# Mutational analysis of a minibinder against an Aquibium DUF1801 protein

The binding site on this DUF1801 domain-containing protein from Aquibium mixes two kinds of chemistry. Tryptophans and tyrosines on its strands and loops offer broad surfaces to bury, but they lie among acidic and basic side chains that are costly to remove from water. A binder has to cover the rings while accommodating the charges.

Target sequence: MAETFESVDTYLEALPELPRTIMVRIRELIASVAPGAQEAIRYGMPTALLDGASIVYYAAWKRHVGLYPVYRGSPDYEEKIAPWRDWKDTVRFPLETEVPYDVIELIVTAQVARLRQERDPA

Starting binder, a helical protein of 75 residues: QNSLSEEEQFSLFKSLMGNSFPDAFEGDLEEMKQFVTNLIHMKEDRLEFLKKNGKSEEEIKDVEKDIKFLKKVIQ

This is the structural model for those sequences.
């Protein structure tokens, strides 16, 4: 069943070695940027929650790892992530290339900042 | 036809992906369908958030348009 994973641990344990290594690094980056975040599986995908709201989903597919949603930011931010941005709010990193963890950290940092800003009433 | 053929579904998916990773799901319709299904769910959550918090009507319209498009891809 597509929704059989009870935890991020069980999701990662089911992956082949290469995507598992990448996903573990992403998991660690998120925990580092947002130490208070709680891990969860939603829609069959790992995520991290701040007060019940998802920072970002990260998922392994046959040929890539993806991050969703990655909202738009400043022109500088967009320039730095542009090589990996796909349709609208999606970002993809092919497994056959060197994954840019500095770019992923930038994305996660921006997603945390945006989440906190949206929860702060005008 | 009452629904999109497999070739038509994959063609719509390729237009969805743009030019960034044209081969990301090529040859795997089930993986593509799961990805699009996940996108629909995430956008439905976003839509609910925007409506409940009185956020931009422009963003609400964009999200509704995206959901309609994505649902057509997997019908």
């Amino acid at each position: 069943m597509a929704e059989t994973f009870e935890s991020v641990d069980t999701y990662l344990e089911a992956l082949p070695e290469l995507p598992r290594t990448i996903m573990v690094r992403i998991r660690e980056l998120i925990a580092s940027v947002a130490p208070g975040a709680q891990e969860a599986i939603r829609y069959g995908m790992p995520t991290a929650l701040l007060d019940g709201a998802s920072i970002v989903y990260y998922a392994a597919w046959k040929r890539h790892v993806g991050l969703y949603p990655v909202y738009r930011g400043s022109p500088d931010y967009e320039e730095k992530i542009a090589p990996w941005r796909d349709w609208k709010d999606t970002v993809r990193f092919p497994l056959e290339t060197e994954v840019p963890y500095d770019v992923i950290e930038l994305i996660v940092t921006a997603q945390v900042a945006r989440l906190r800003q949206e929860r702060d009433p005008a | 036809q009452n629904s999109l053929s497999e070739e038509e579904q994959f063609s719509l998916f390729k237009s969805l992906m743009g030019n960034s990773f044209p081969d990301a799901f090529e040859g795997d319709l089930e993986e593509m369908k799961q990805f699009v299904t996940n996108l629909i769910h995430m956008k439905e959550d976003r839509l609910e958030f925007l409506k409940k918090n009185g956020k931009s009507e422009e963003e609400i319209k964009d999200v509704e348009k995206d959901i309609k498009f994505l649902k057509k891809v997997i019908q």

All structures and binding outcomes here are computed predictions, not measurements. Each variant is built on, and compared with, the best design so far, called the incumbent.

## D66Y

Mutation D66Y diminishes predicted binding. Asp66, in binder helix 4, lies against target Trp87 and forms a salt bridge with target Lys88. Tyrosine keeps only a packing contact with the lysine. Elsewhere, binder helix 2 gains contact with Trp87 while binder Leu16 and Leu39 lose it. The lost charge pair and this rearrangement plausibly explain the decline.

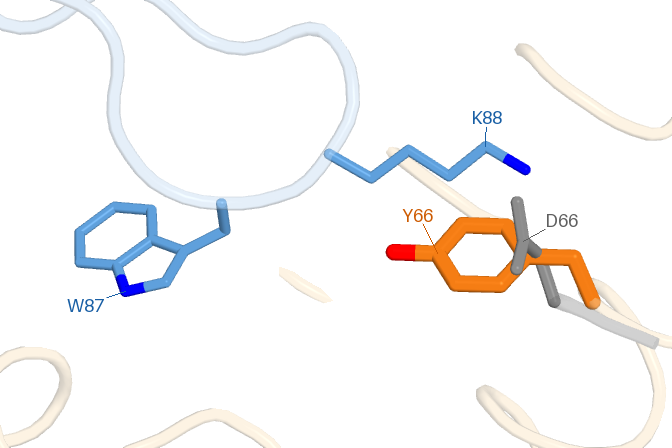
D66Y beside target Trp87 and Lys88, with the old side chain gray, the new one orange and target residues blue. In every panel, a dashed line is a polar contact in that particular model; the discussion ignores those that don't recur across predictions.

## F21Y

Were the binder to take on F21Y, predicted binding would be essentially unchanged. Phe21, in helix 2, rests against target Arg92 and Pro94, whereas tyrosine only grazes Arg92. The original contacts seem to contribute little, and the incumbent stays.

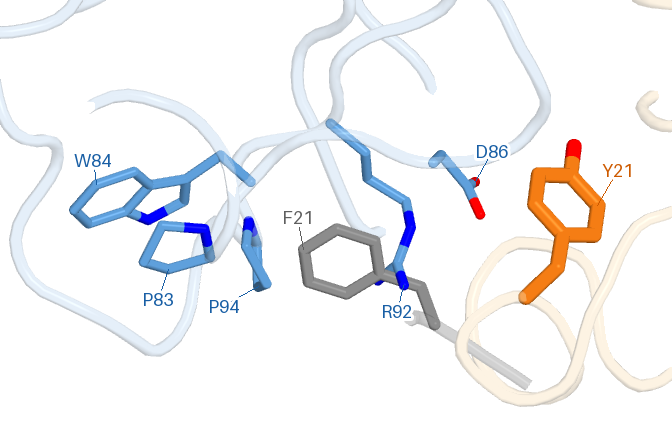
F21Y with target Asp86, Arg92 and Pro94.

## F25L, E31R, H41I and K43R

Placed together in the incumbent, F25L, E31R, H41I and K43R sharply weaken modelled binding. The binder repositions. Its Leu25 retains target Trp61 but loses His64, and its Arg31 leaves Trp61 and Lys62 to pair with target Glu3. Binder Ile41 still meets target Tyr43, and binder Arg43 adds a salt bridge to target Asp89. The new charge pairs apparently cannot offset the disruption, which also breaks the bridge from binder Asp28 to Lys62.

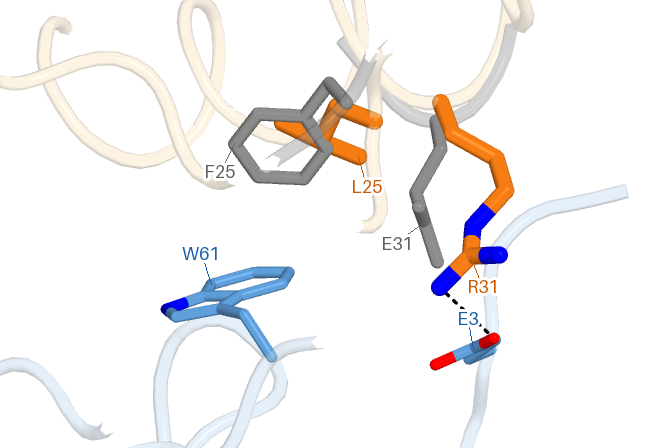
E31R and F25L with target Glu3 and Trp61, the old binder laid onto the new pose.

## M42I

The binder bearing M42I is predicted to outperform the incumbent, and replaces it. Met42, in helix 3, contacts target Tyr43, Met45, Tyr57 and Tyr68. Isoleucine keeps Met45 and Tyr57 and adds Pro69, while binder Leu39 now reaches Tyr68. A shorter, less flexible hydrophobic side chain may fit this nonpolar patch better and let its neighbor settle in.

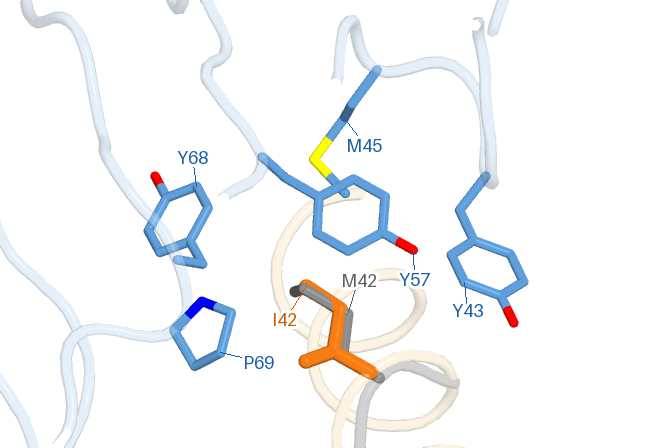
M42I among target Tyr43, Met45, Tyr57, Tyr68 and Pro69.

## F21I, E31K, I42L and L70F

The mutant combining F21I, E31K, I42L and L70F shows diminished predicted binding. In an altered pose, binder Leu42 trades target Met45 for Tyr43, Ile21 makes little contact, and Phe70 stays on target Trp87. Binder Lys31 abandons target Trp61 and Lys62, and the Asp28 bridge to Lys62 breaks again. Repulsion between the lysines is a possible cause, though no mutation is isolated here.

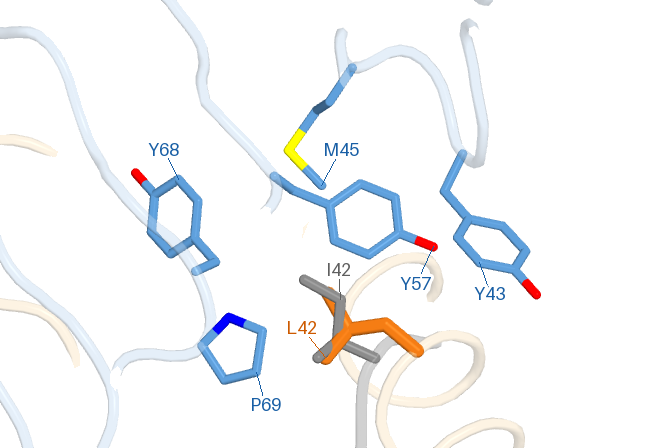
I42L among target Tyr43, Met45, Tyr57, Tyr68 and Pro69.

## F21I

With F21I alone, the expected result is no appreciable change in binding. Binder Phe21, which in this incumbent touches target Asp86, gives way to an isoleucine against target Trp87, and binder Ser20 gains a hydrogen bond to Asp86. F21I is not retained, but is unlikely by itself to explain the preceding loss.

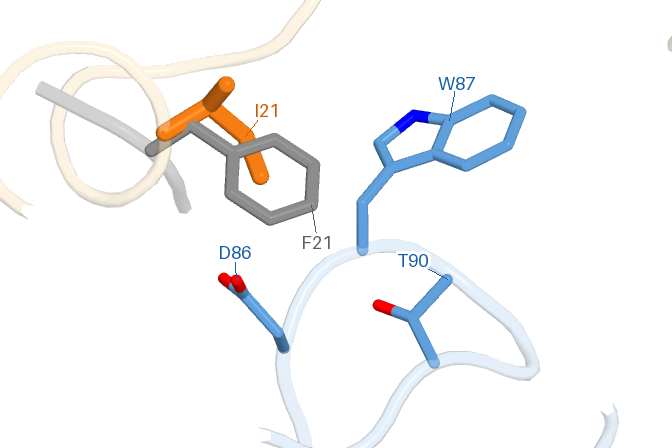
F21I with target Asp86, Trp87 and Thr90.

## F49Y

F49Y leaves predicted binding about where it was. Both rings at this helix 3 position lie against target Glu118, and tyrosine adds a hydrogen bond to its backbone. That bond may merely replace one to water. The incumbent keeps phenylalanine.

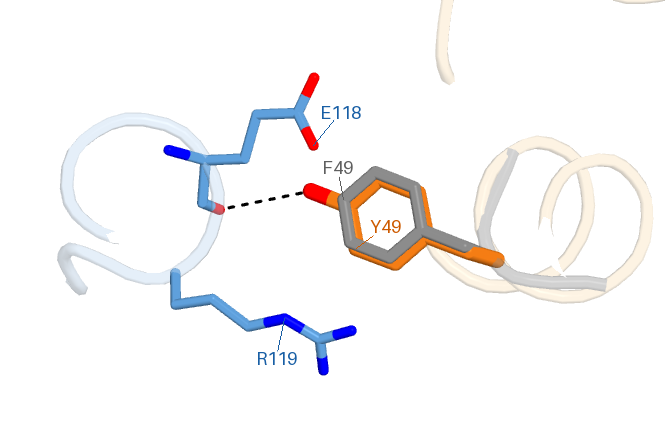
F49Y beside target Glu118 and Arg119.

## F35Y

The binder bearing F35Y performs like the incumbent in the model, and is not adopted. Either ring at this helix 3 position contacts target Trp61 and Tyr68, so the aromatic cluster appears to accommodate a hydroxyl without profiting from it.

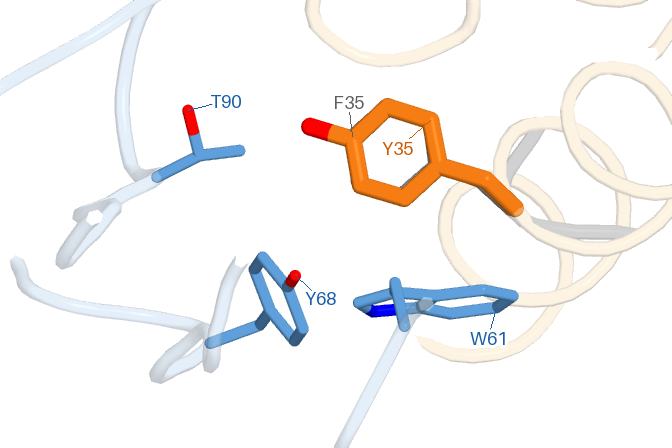
F35Y with target Trp61, Tyr68 and Thr90.

## F35G, R46H, F49L and L70F

Mutations F35G, R46H, F49L and L70F together diminish computed binding. Binder Gly35 gives up nearly all the ring's contact with target Trp61 and Tyr68. Binder His46 hydrogen-bonds to target Tyr71 and Glu118 but lacks arginine's salt bridge to the latter. Binder Leu49 only brushes the target, while Phe70 maintains contact with Trp87. Lost aromatic packing and the missing charge pair could both contribute.

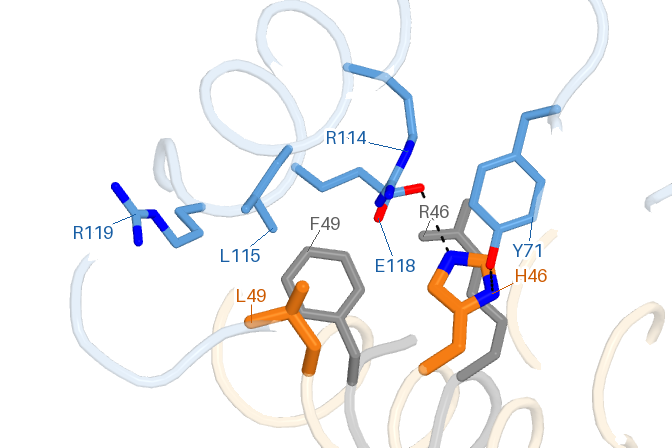
R46H and F49L near target Tyr71, Arg114, Leu115, Glu118 and Arg119.

## E26N

Were the binder to acquire E26N, no real change in binding would be expected. Glu26, in a binder loop, forms a salt bridge with target Arg63, and asparagine simply rests against that residue. This charge pair seems dispensable, but the incumbent stands.

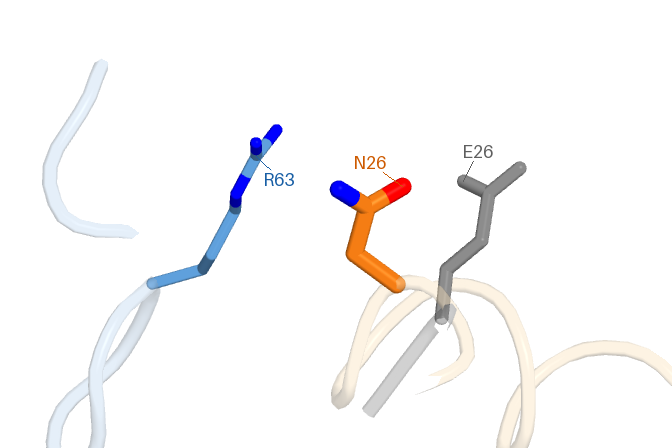
E26N beside target Arg63.

## Q34S

Q34S, introduced into the incumbent, has little effect on predicted binding and is set aside. Serine still touches target Trp61 from helix 3, suggesting that the length of glutamine is unnecessary there.

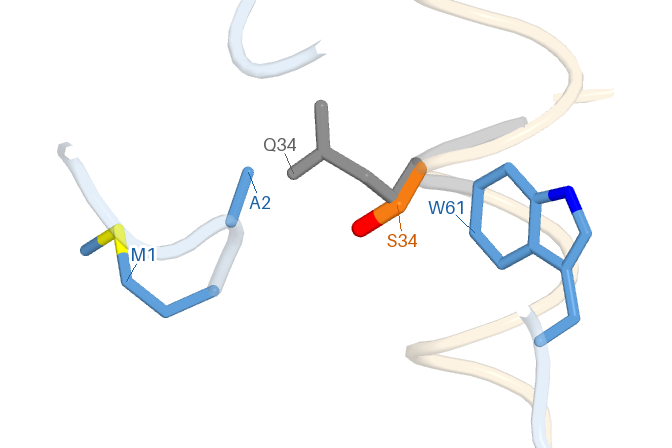
Q34S with target Met1, Ala2 and Trp61.

## D23K, F35V, R46E and D66L

The binder bearing D23K, F35V, R46E and D66L falls far below the incumbent in predicted binding. The model cannot place it reliably, so its contacts are unknown. Judging from the incumbent, the mutations remove the ring beside target Trp61 and Tyr68, put an acid opposite target Glu118, deprive target Lys88 of its partner and bring a positive charge near target Arg63. Any of these could contribute.

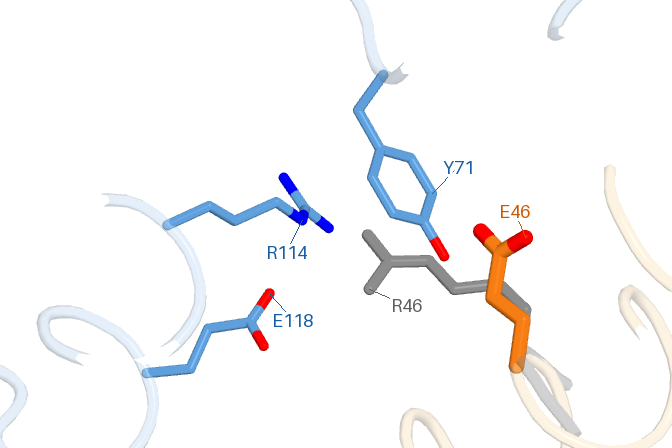
R46E with target Tyr71, Arg114 and Glu118.

## D23N, A24L, E31S and H41N

The mutant carrying D23N, A24L, E31S and H41N preserves predicted binding without displacing the incumbent. Binder Leu24 extends from target Arg92 to His64 and Pro94, while Ser31 keeps target Trp61 but loses Lys62. Binder Asn23 remains marginal, and Asn41 still meets target Tyr43. Gains and losses may cancel, but glutamate at position 31 is evidently not indispensable.

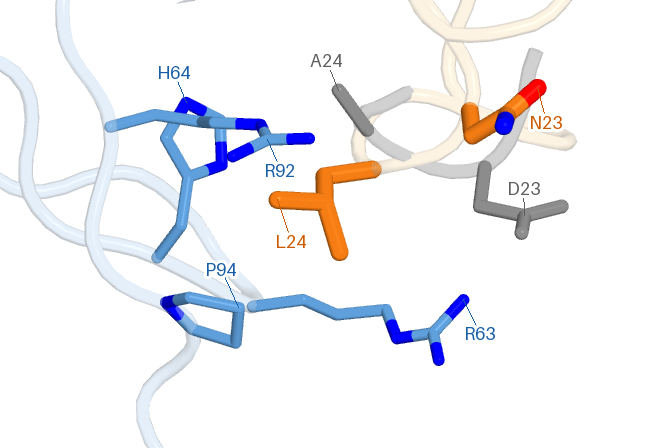
A24L and D23N with target Arg63, His64, Arg92 and Pro94.

## A24G

If the binder took on A24G, its modelled binding would hold steady. Removing this helix 2 methyl group forfeits contact with target Arg92 and leaves only glancing contacts with Arg63 and His64. The methyl seems to matter little, and the incumbent is unchanged.

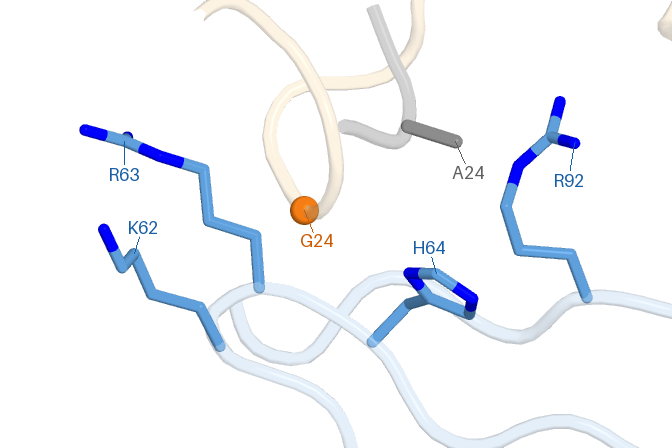
A24G near target Lys62, Arg63, His64 and Arg92.

## E31G, N38D, I42V and F49I

E31G, N38D, I42V and F49I, placed in the incumbent, cause a large drop in predicted binding. Binder Gly31 and Ile49 scarcely reach target Trp61 and Glu118, respectively. Binder Val42 loses target Met45, though Asp38 still touches it. The Asp28 bridge to target Lys62 and the Leu39 contact with target Tyr68 also disappear. Thinner packing along helix 3, perhaps compounded by glycine's poor helix propensity, is a likely explanation.

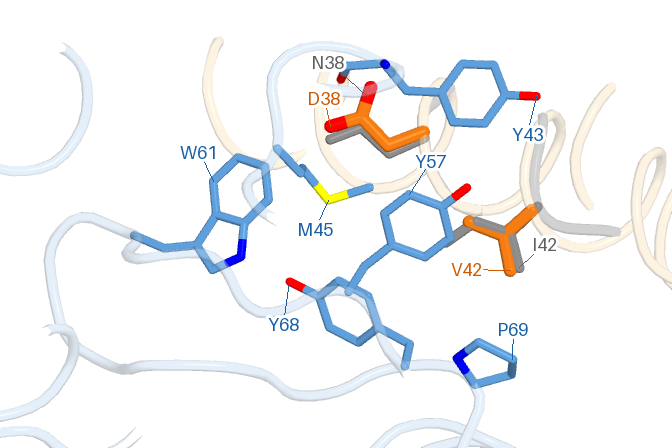
I42V and N38D with target Tyr43, Met45, Tyr57, Trp61, Tyr68 and Pro69.

## S20A

The binder bearing S20A is predicted to match the incumbent, which stays. Ser20, in helix 2, hydrogen-bonds through its backbone to target Arg92, whereas alanine lies against target Asp86 and binder Phe21 picks up Arg92. These contacts appear interchangeable.

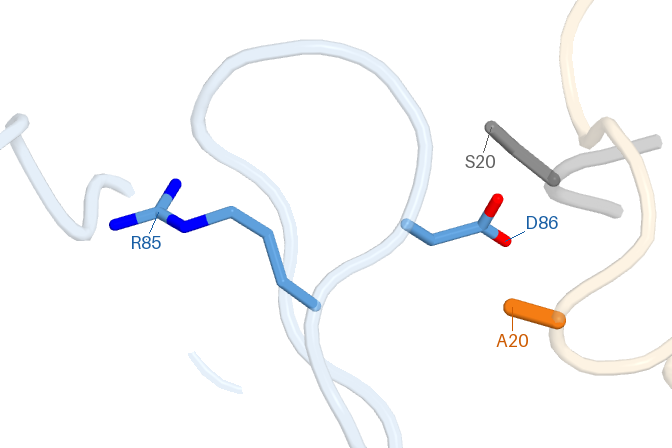
S20A with target Arg85 and Asp86, the old binder laid onto the new pose.

## K14R, E26N, F35Y and F49Y

Mutations K14R, E26N, F35Y and F49Y together enhance predicted binding, and this variant becomes the incumbent. Binder Asn26 touches target Lys62 and Arg63, and the tyrosines keep the contacts of the phenylalanines. Binder Asp23 gains a salt bridge to Arg63, and Asn38 gains a hydrogen bond to the backbone of target Tyr43. These new bonds may underlie the gain, but no single mutation can be credited. Three were neutral alone, and position 14, in helix 1, has no persistent target contact with either side chain.

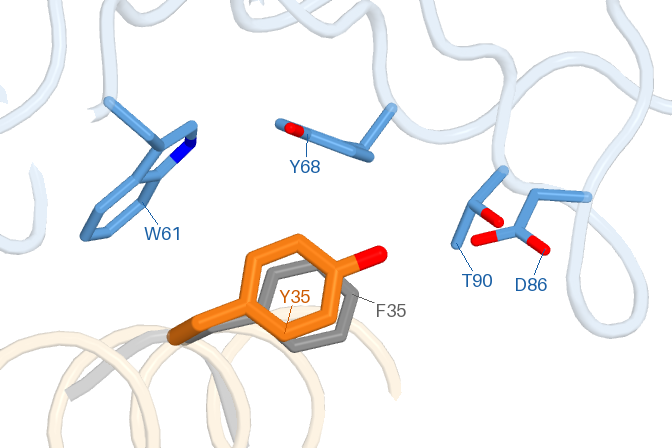
F35Y with target Trp61, Tyr68, Asp86 and Thr90.

## E31Q, D45E, R46H and L70R

Were the binder to adopt E31Q, D45E, R46H and L70R, a large loss of binding would be expected. Binder Gln31 disengages from target Trp61 and Lys62, and the Asp28 bridge breaks. Binder Glu45 leaves target Tyr43 for Arg42 and Tyr57, while His46 holds target Tyr71 but loses Glu118. Binder Arg70 remains on target Trp87 and pairs with Asp89. The new polar contacts apparently fail to replace the old ones, and the variant is discarded.

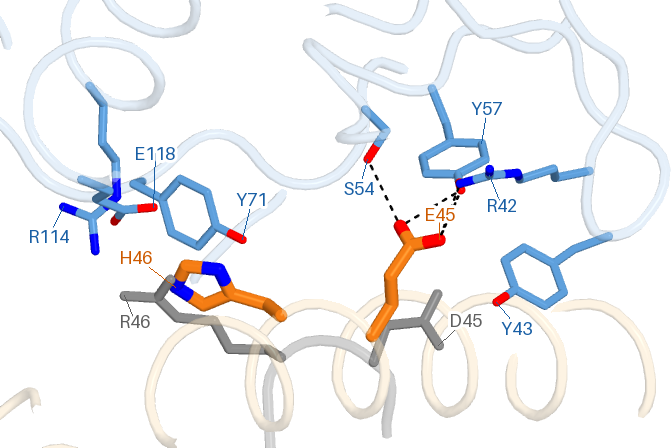
R46H and D45E with target Arg42, Tyr43, Tyr57, Tyr71, Arg114 and Glu118.

## What the predictions favor

The best design carries K14R, E26N, F35Y, M42I and F49Y. It is predicted to bind better than the starting binder, with a confidently modelled interface.

Final sequence: QNSLSEEEQFSLFRSLMGNSFPDAFNGDLEEMKQYVTNLIHIKEDRLEYLKKNGKSEEEIKDVEKDIKFLKKVIQ

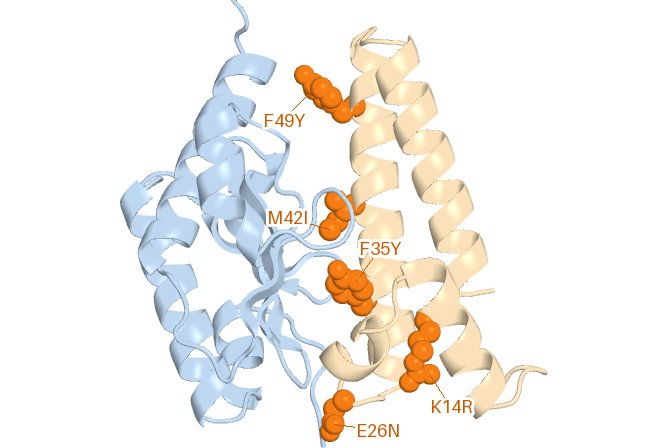
The final complex, with the target pale blue, the binder pale orange and side chains that differ from the start as orange spheres.

The predictions favor a well-filled hydrophobic face on binder helix 3. Isoleucine at position 42, against target Tyr57 and Pro69, is the only mutation that improves modelled binding alone. Phenylalanine or tyrosine suits position 35, against target Trp61 and Tyr68, and position 49, against target Glu118. Binder Phe25 also covers Trp61, while Leu39, Phe69 and Leu70 surround target Trp87.

Around this core, the predictions favor complementary charges: binder Asp66 for target Lys88, Asp28 and Glu31 for target Lys62, and Arg46 for target Glu118, despite the nearby target Arg114. Binder positions 20, 21, 24, 26 and 34 tolerate the single mutations tested.

The clearest change to avoid is trading Asp66 for tyrosine. Smaller side chains at 35 and 49, leucine or valine at 42, replacement of Arg46 and basic residues at 31 occur only in variants predicted to bind worse, though always alongside other mutations. Those variants often gain salt bridges or hydrogen bonds, so a new polar contact is not in itself evidence of better predicted binding.